Side-chain replacements in a minibinder against an Activator of Hsp90 ATPase homologue domain protein

The target was an Activator of Hsp90 ATPase homologue 1/2-like C-terminal domain-containing protein. Its site combined hydrophobic residues on strands with loops and a helical stretch that carried several acidic side chains.

Target sequence: MRIRTEVLIDAPLDVVWRAFNDPAEITQWDASDDWRTTWASNDLRVGGLLRLRIEPRHGEAGFDFAATYTWVEPMRRIDWRMEDGRHVRVDFRETGAGVMVNQAFDAEAVPSIEEQYRDWQDVLESFACHAAAIAERAGTGGRGRAPPARTPPRGI

Starting minibinder, 94 residues: SKEERKRLAKELLEVLDEAEKKGREKIKDPKKRKKFLEKIKKMKELVKKHGNVEVISYQALMRAFLKYMKYGSAKDGLEFFLKAQKIKEEARAQ

All structures and binding effects described here came from computation, not from measurement. Each design made one replacement in the parent, meaning the best design up to that point, and was compared with it.

1. M43I in the binder produced looser predicted binding than the parent. Met43, in helix 2, had rested against target Val110. The variant could not be placed reliably on the target, so its contacts were unknown, although isoleucine's branching near the backbone may have fitted less well than flexible methionine.

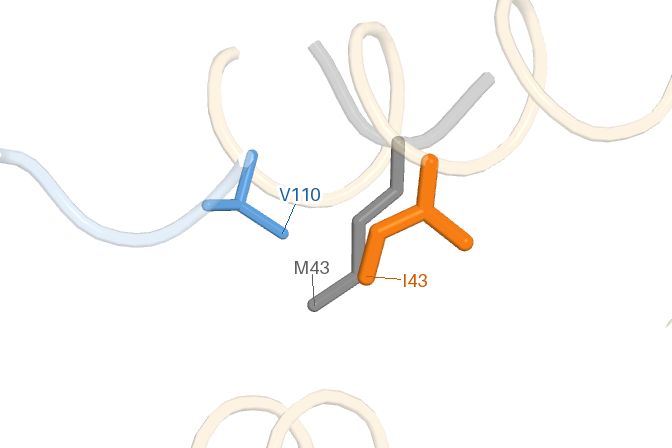
M43I beside target Val110, with the old side chain in gray, the new one in orange and the target residue in blue. Throughout, dashed lines are the polar contacts of just the one model drawn; the text counts only contacts that most of the models share.

2. Predicted affinity after M43Q was greatly reduced. Glutamine is similar in length to methionine but would offer a polar amide to the nonpolar target Val110. No dependable model of the complex emerged, so this mismatch remained an inference. Met43 was retained.

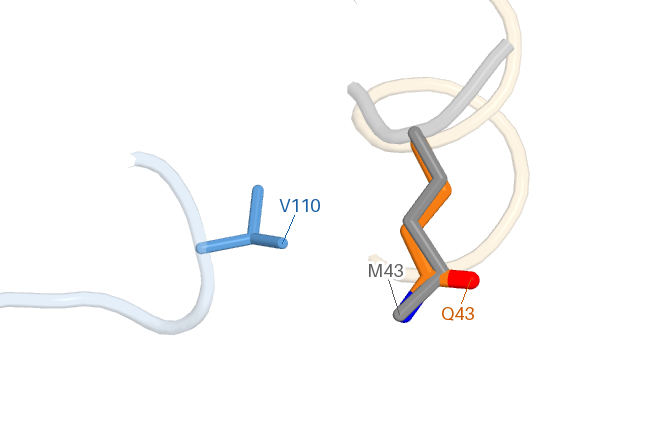
M43Q beside target Val110.

3. Versus the parent, the L46F variant was predicted to be the weaker binder. Leu46, in helix 2, had touched target Ala109. A rigid ring may have been too bulky there, but the variant's binding geometry was uncertain. Leucine stayed.

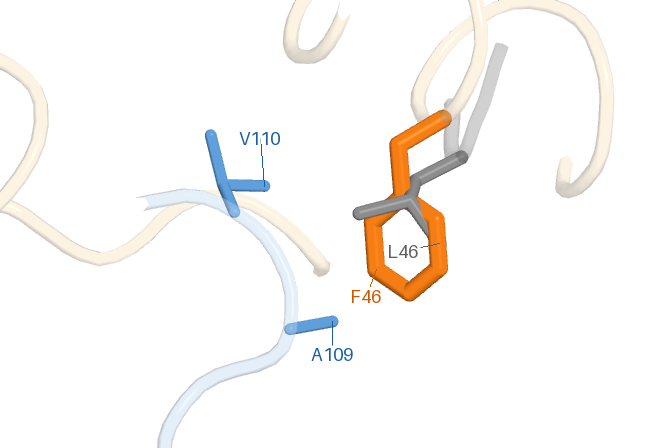
L46F with target Ala109 and Val110.

4. Following M62F, modelled binding was enhanced. Met62, in helix 3, had packed against target Trp35, Ile54 and Phe63. Phenylalanine kept these contacts and also reached Glu55 and Pro56, suggesting that its ring covered this largely hydrophobic patch more fully. Binder Lys67 also gained a salt bridge to target Asp34. M62F was carried forward.

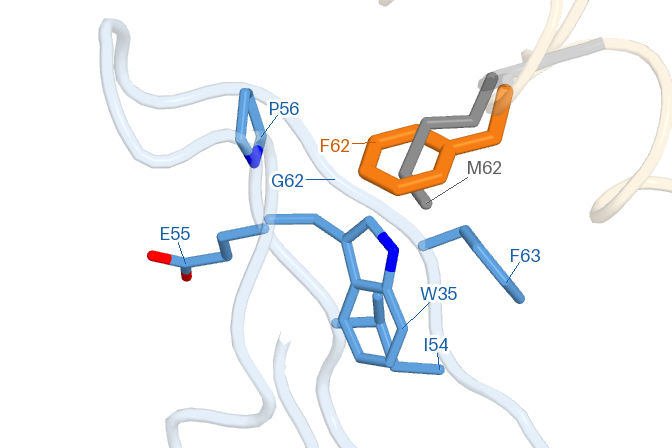
M62F with target Trp35, Ile54, Glu55, Pro56 and Phe63.

5. For S57R, computed binding was much lower. Ser57, in a binder loop, had formed a hydrogen bond with target Glu108. Although arginine can pair with glutamate, the variant had no well-defined bound arrangement, perhaps because only a small side chain fitted there. Ser57 was kept.

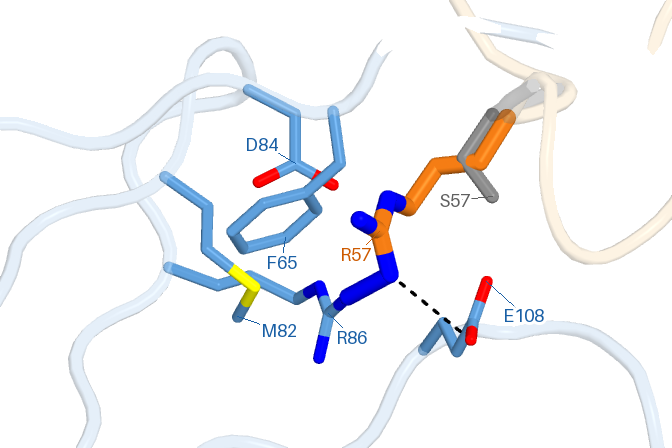
S57R with target Phe65, Met82, Asp84, Arg86 and Glu108.

6. K39D produced much tighter predicted binding than the parent. Lys39, in helix 2, had contacted target Val110 and Pro111 and formed a salt bridge with Glu115. Aspartate preserved the packing but put a negative charge near Glu115, which is normally unfavorable. However, binder Lys67 switched its salt bridge from target Asp34 to Glu115, and binder Arg63 gained contact with target Pro111. This rearrangement may have outweighed the repulsion. K39D joined M62F in the parent.

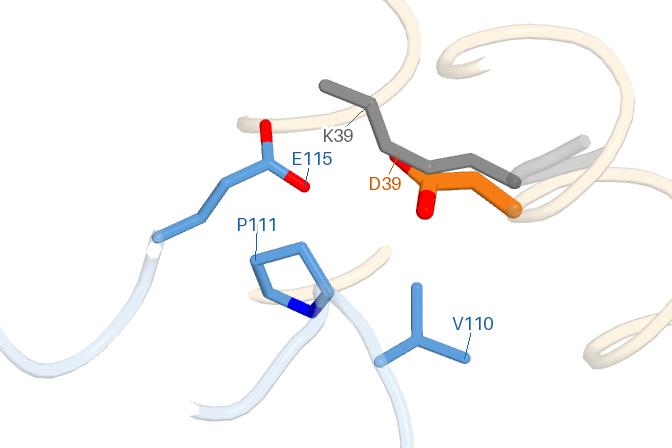
K39D with target Val110, Pro111 and Glu115.

7. Expected affinity after A60L was essentially unchanged. Ala60, in helix 3, had only grazed target Glu108 and Val110. Leucine packed against Val110, but binder Met43 lost its own contact there, so one hydrophobic contact may simply have substituted for another. At target Ala61, binder Phe65 similarly took over from Leu78. The replacement was not kept.

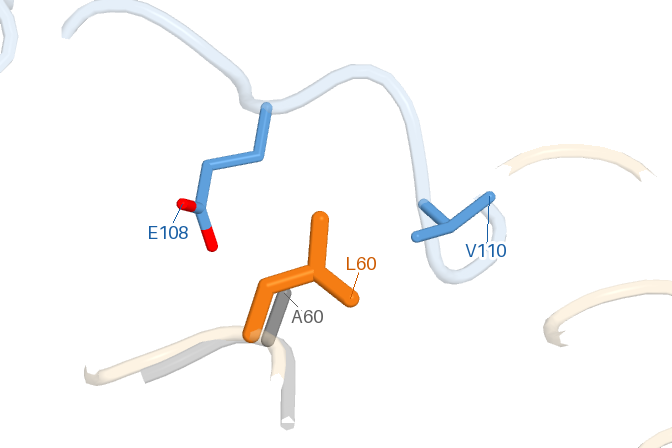
A60L with target Glu108 and Val110.

8. Against the parent, the F62Y variant was predicted to be a far weaker binder. Tyrosine still met target Trp35, Pro56 and Phe63 and formed a hydrogen bond to the Glu55 backbone, but it lost Ile54, while binder Leu66 lost target Pro56. Accommodating the hydroxyl probably disturbed packing worth more than the new bond. Phe62 remained.

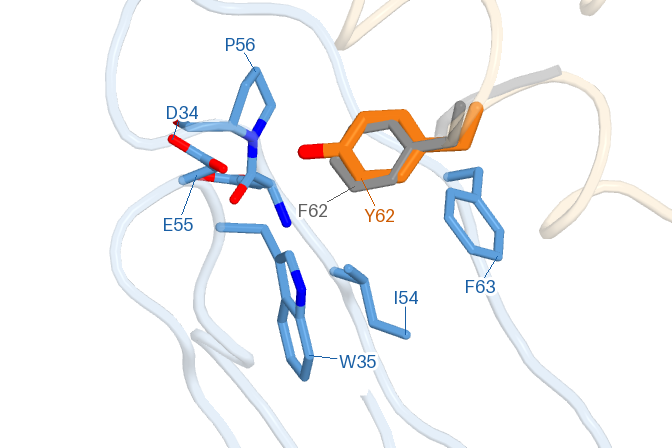
F62Y with target Trp35, Ile54, Glu55, Pro56 and Phe63.

9. Following K70R, modelled binding was about the same. Lys70, in helix 3, had lain against target Asp34 in a salt bridge. Arginine kept this and added a bridge to Asp33, with no evident benefit, possibly because water competes for such charges. The parent stood.

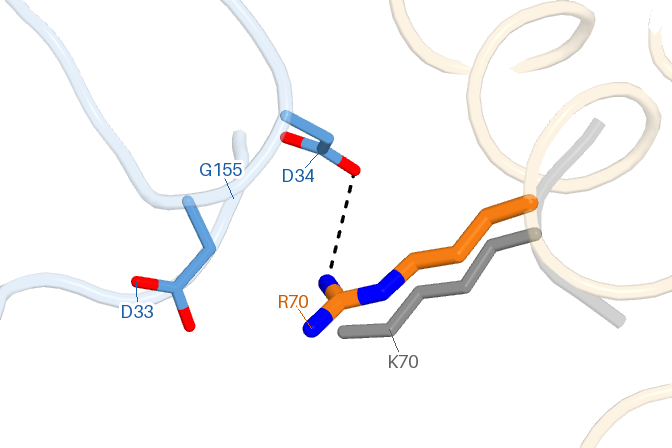
K70R with target Asp33, Asp34 and Gly155.

10. For F65Y, predicted binding was higher. Binder Phe65, in helix 3, had made no consistent contact with the target, whereas tyrosine formed a hydrogen bond to the backbone of target Glu60. Binder Met69 gained contact with target His58, Leu78 shifted from target Ala61 to Glu60, and Leu82 lost Ala61. The added hydroxyl plausibly helped to secure this target loop. F65Y was carried forward.

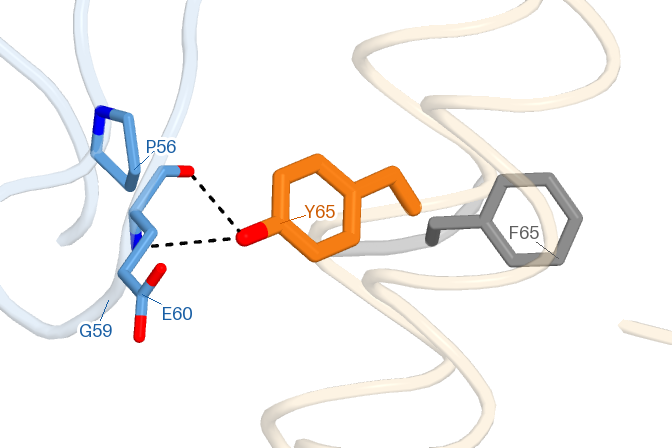
F65Y with target Pro56, Gly59 and Glu60.

11. L66F gave looser computed binding than the parent. Leu66, in helix 3, had sat against target Trp35 and Pro56. Phenylalanine kept both and added Asp34, and binder Arg92 gained a hydrogen bond to the target Asp64 backbone. Binder Met69 lost target His58, however, so the larger ring may have disturbed its surroundings. Leu66 was retained.

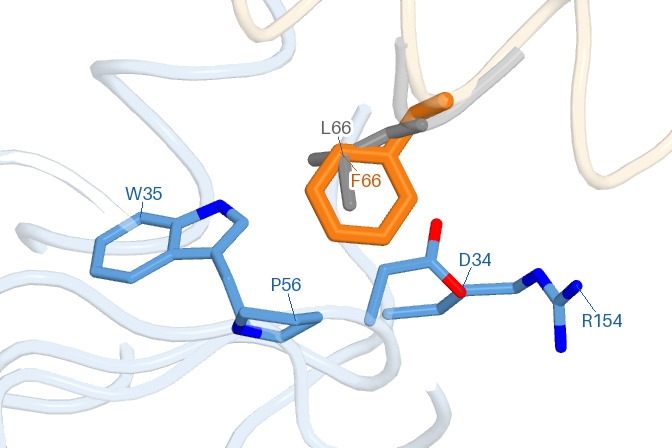
L66F with target Asp34, Trp35, Pro56 and Arg154.

12. Predicted affinity after L66I was little changed. Isoleucine kept target Pro56 and exchanged Trp35 for Asp34, while binder Phe62 lost target Ile156. An aliphatic side chain of the same size appeared to serve about as well, and the parent was kept.

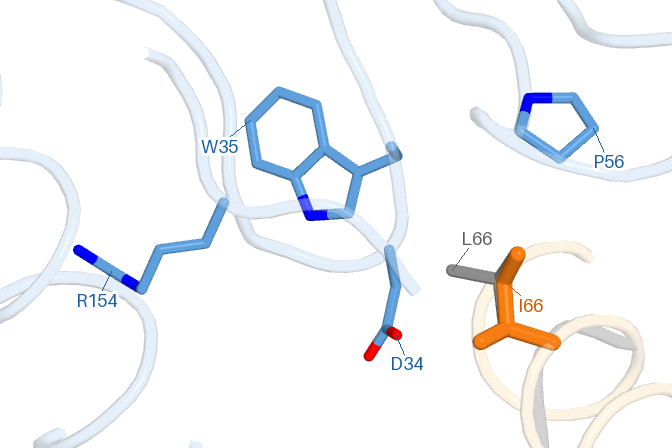
L66I with target Asp34, Trp35, Pro56 and Arg154.

13. Relative to the parent, the L66H variant was expected to be the weaker binder. Histidine touched only target Asp34, giving up Trp35 and Pro56, and binder Phe62 lost target Glu55. A polar ring probably suited this edge of the hydrophobic patch poorly. It was not adopted.

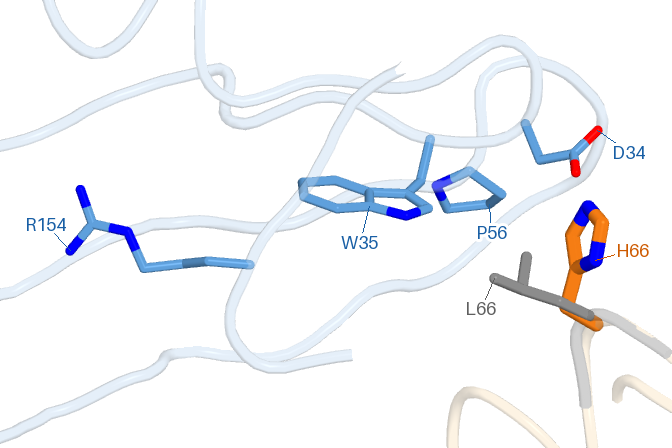
L66H with target Asp34, Trp35, Pro56 and Arg154.

14. Following Y65V, modelled binding was reduced. Valine made no lasting contact with the target, and the hydrogen bond to the Glu60 backbone disappeared. Binder Met69 lost target His58, and binder Leu78 returned from Glu60 to Ala61. This reversal supported the view that tyrosine organized the contacts along this loop. Tyr65 stayed.

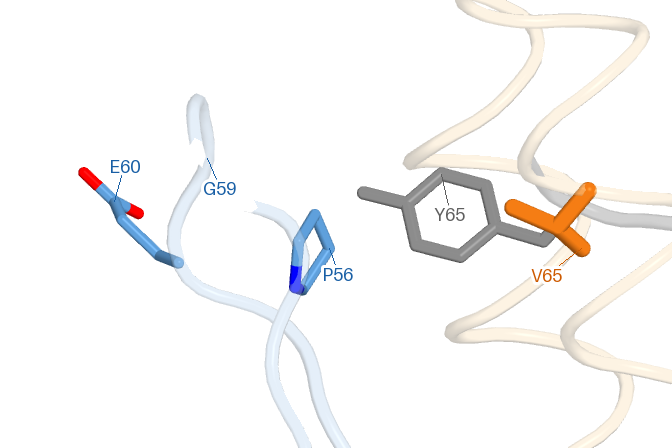
Y65V with target Pro56, Gly59 and Glu60.

15. For L66V, computed binding held steady. Valine touched target Asp34 in place of Trp35 and Pro56, just as histidine had, so these contacts alone did not explain the differing outcomes. Taken together, the variants suggested that position 66 tolerated aliphatic side chains better than rings. Leucine was kept.

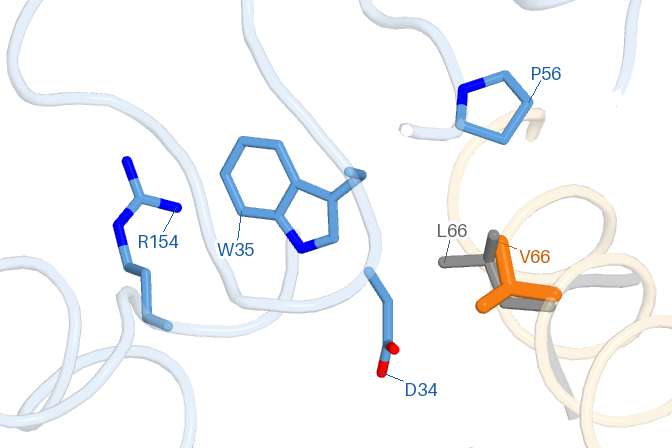
L66V with target Asp34, Trp35, Pro56 and Arg154.

16. K70T produced predicted binding roughly equivalent to the parent's. Threonine gave up the salt bridge to target Asp34 and found no regular partner, and binder Phe62 lost target Ile156. Together with K70R, this implied that charge pairing at position 70 contributed little. Lys70 remained.

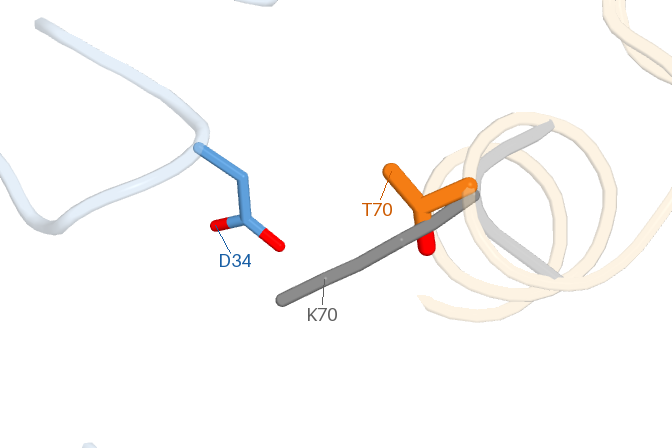
K70T beside target Asp34.

17. Modelled affinity after R63W was about unchanged. Arg63, in helix 3, had formed a salt bridge with target Glu108, made a hydrogen bond to the Val110 backbone, and touched Pro111 and Ile156. Tryptophan instead packed against target Trp35, Pro111 and Asp119, and binder Phe62 lost Ile156. The broad ring may have compensated for the missing polar bonds. Arg63 was retained.

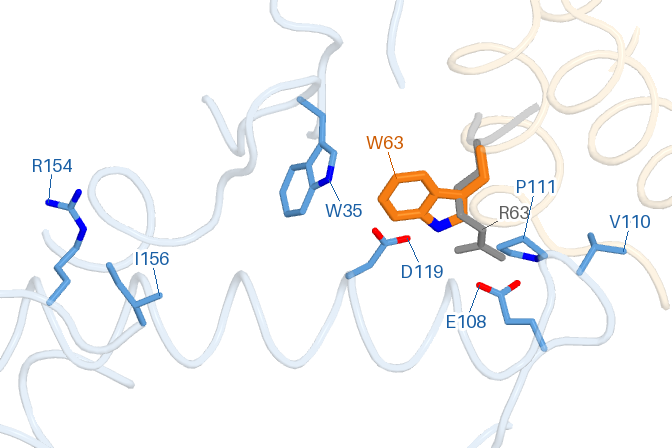
R63W with target Trp35, Glu108, Val110, Pro111, Asp119 and Ile156.

18. Versus the parent, the M69L variant was predicted to bind about equally well. Met69, in helix 3, had contacted target His58, whereas leucine met Pro56 and Gly59. Binder Leu46 and Leu66 gained contacts with target Ala109 and Asp34, respectively. Either hydrophobic side chain seemed adequate at position 69, and the replacement was not carried forward.

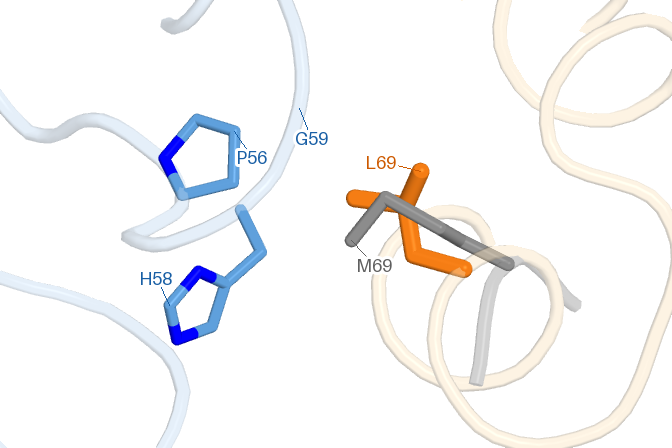
M69L with target Pro56, His58 and Gly59.

The best design overall was design 10, K39D/M62F/F65Y, with far better predicted binding than the start and a confidently modelled interface.

Final sequence: SKEERKRLAKELLEVLDEAEKKGREKIKDPKKRKKFLEDIKKMKELVKKHGNVEVISYQALFRAYLKYMKYGSAKDGLEFFLKAQKIKEEARAQ

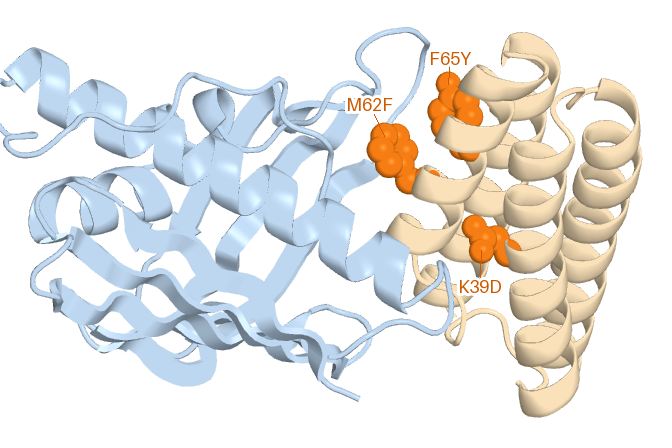
The final complex, with the target in pale blue, the binder in pale orange and the K39D/M62F/F65Y side chains as orange spheres.

The predictions favored an interface centered on binder helix 3. Position 62 did best with a nonpolar aromatic ring against target Trp35, Ile54, Pro56 and Phe63, and position 65 with a tyrosine able to reach the target Glu60 backbone. Position 66 suited leucine, isoleucine or valine. In helix 2, they favored methionine at 43 against target Val110, and aspartate over lysine at 39, with binder Lys67 pairing with target Glu115. Serine at 57 supplied a hydrogen bond to target Glu108. The replacements tried at 60, 63, 69 and 70 made little difference, even when they added contacts. The predictions weighed most heavily against glutamine at 43, arginine at 57 and tyrosine at 62, and also disfavored isoleucine at 43, phenylalanine at 46, valine at 65, and phenylalanine or histidine at 66.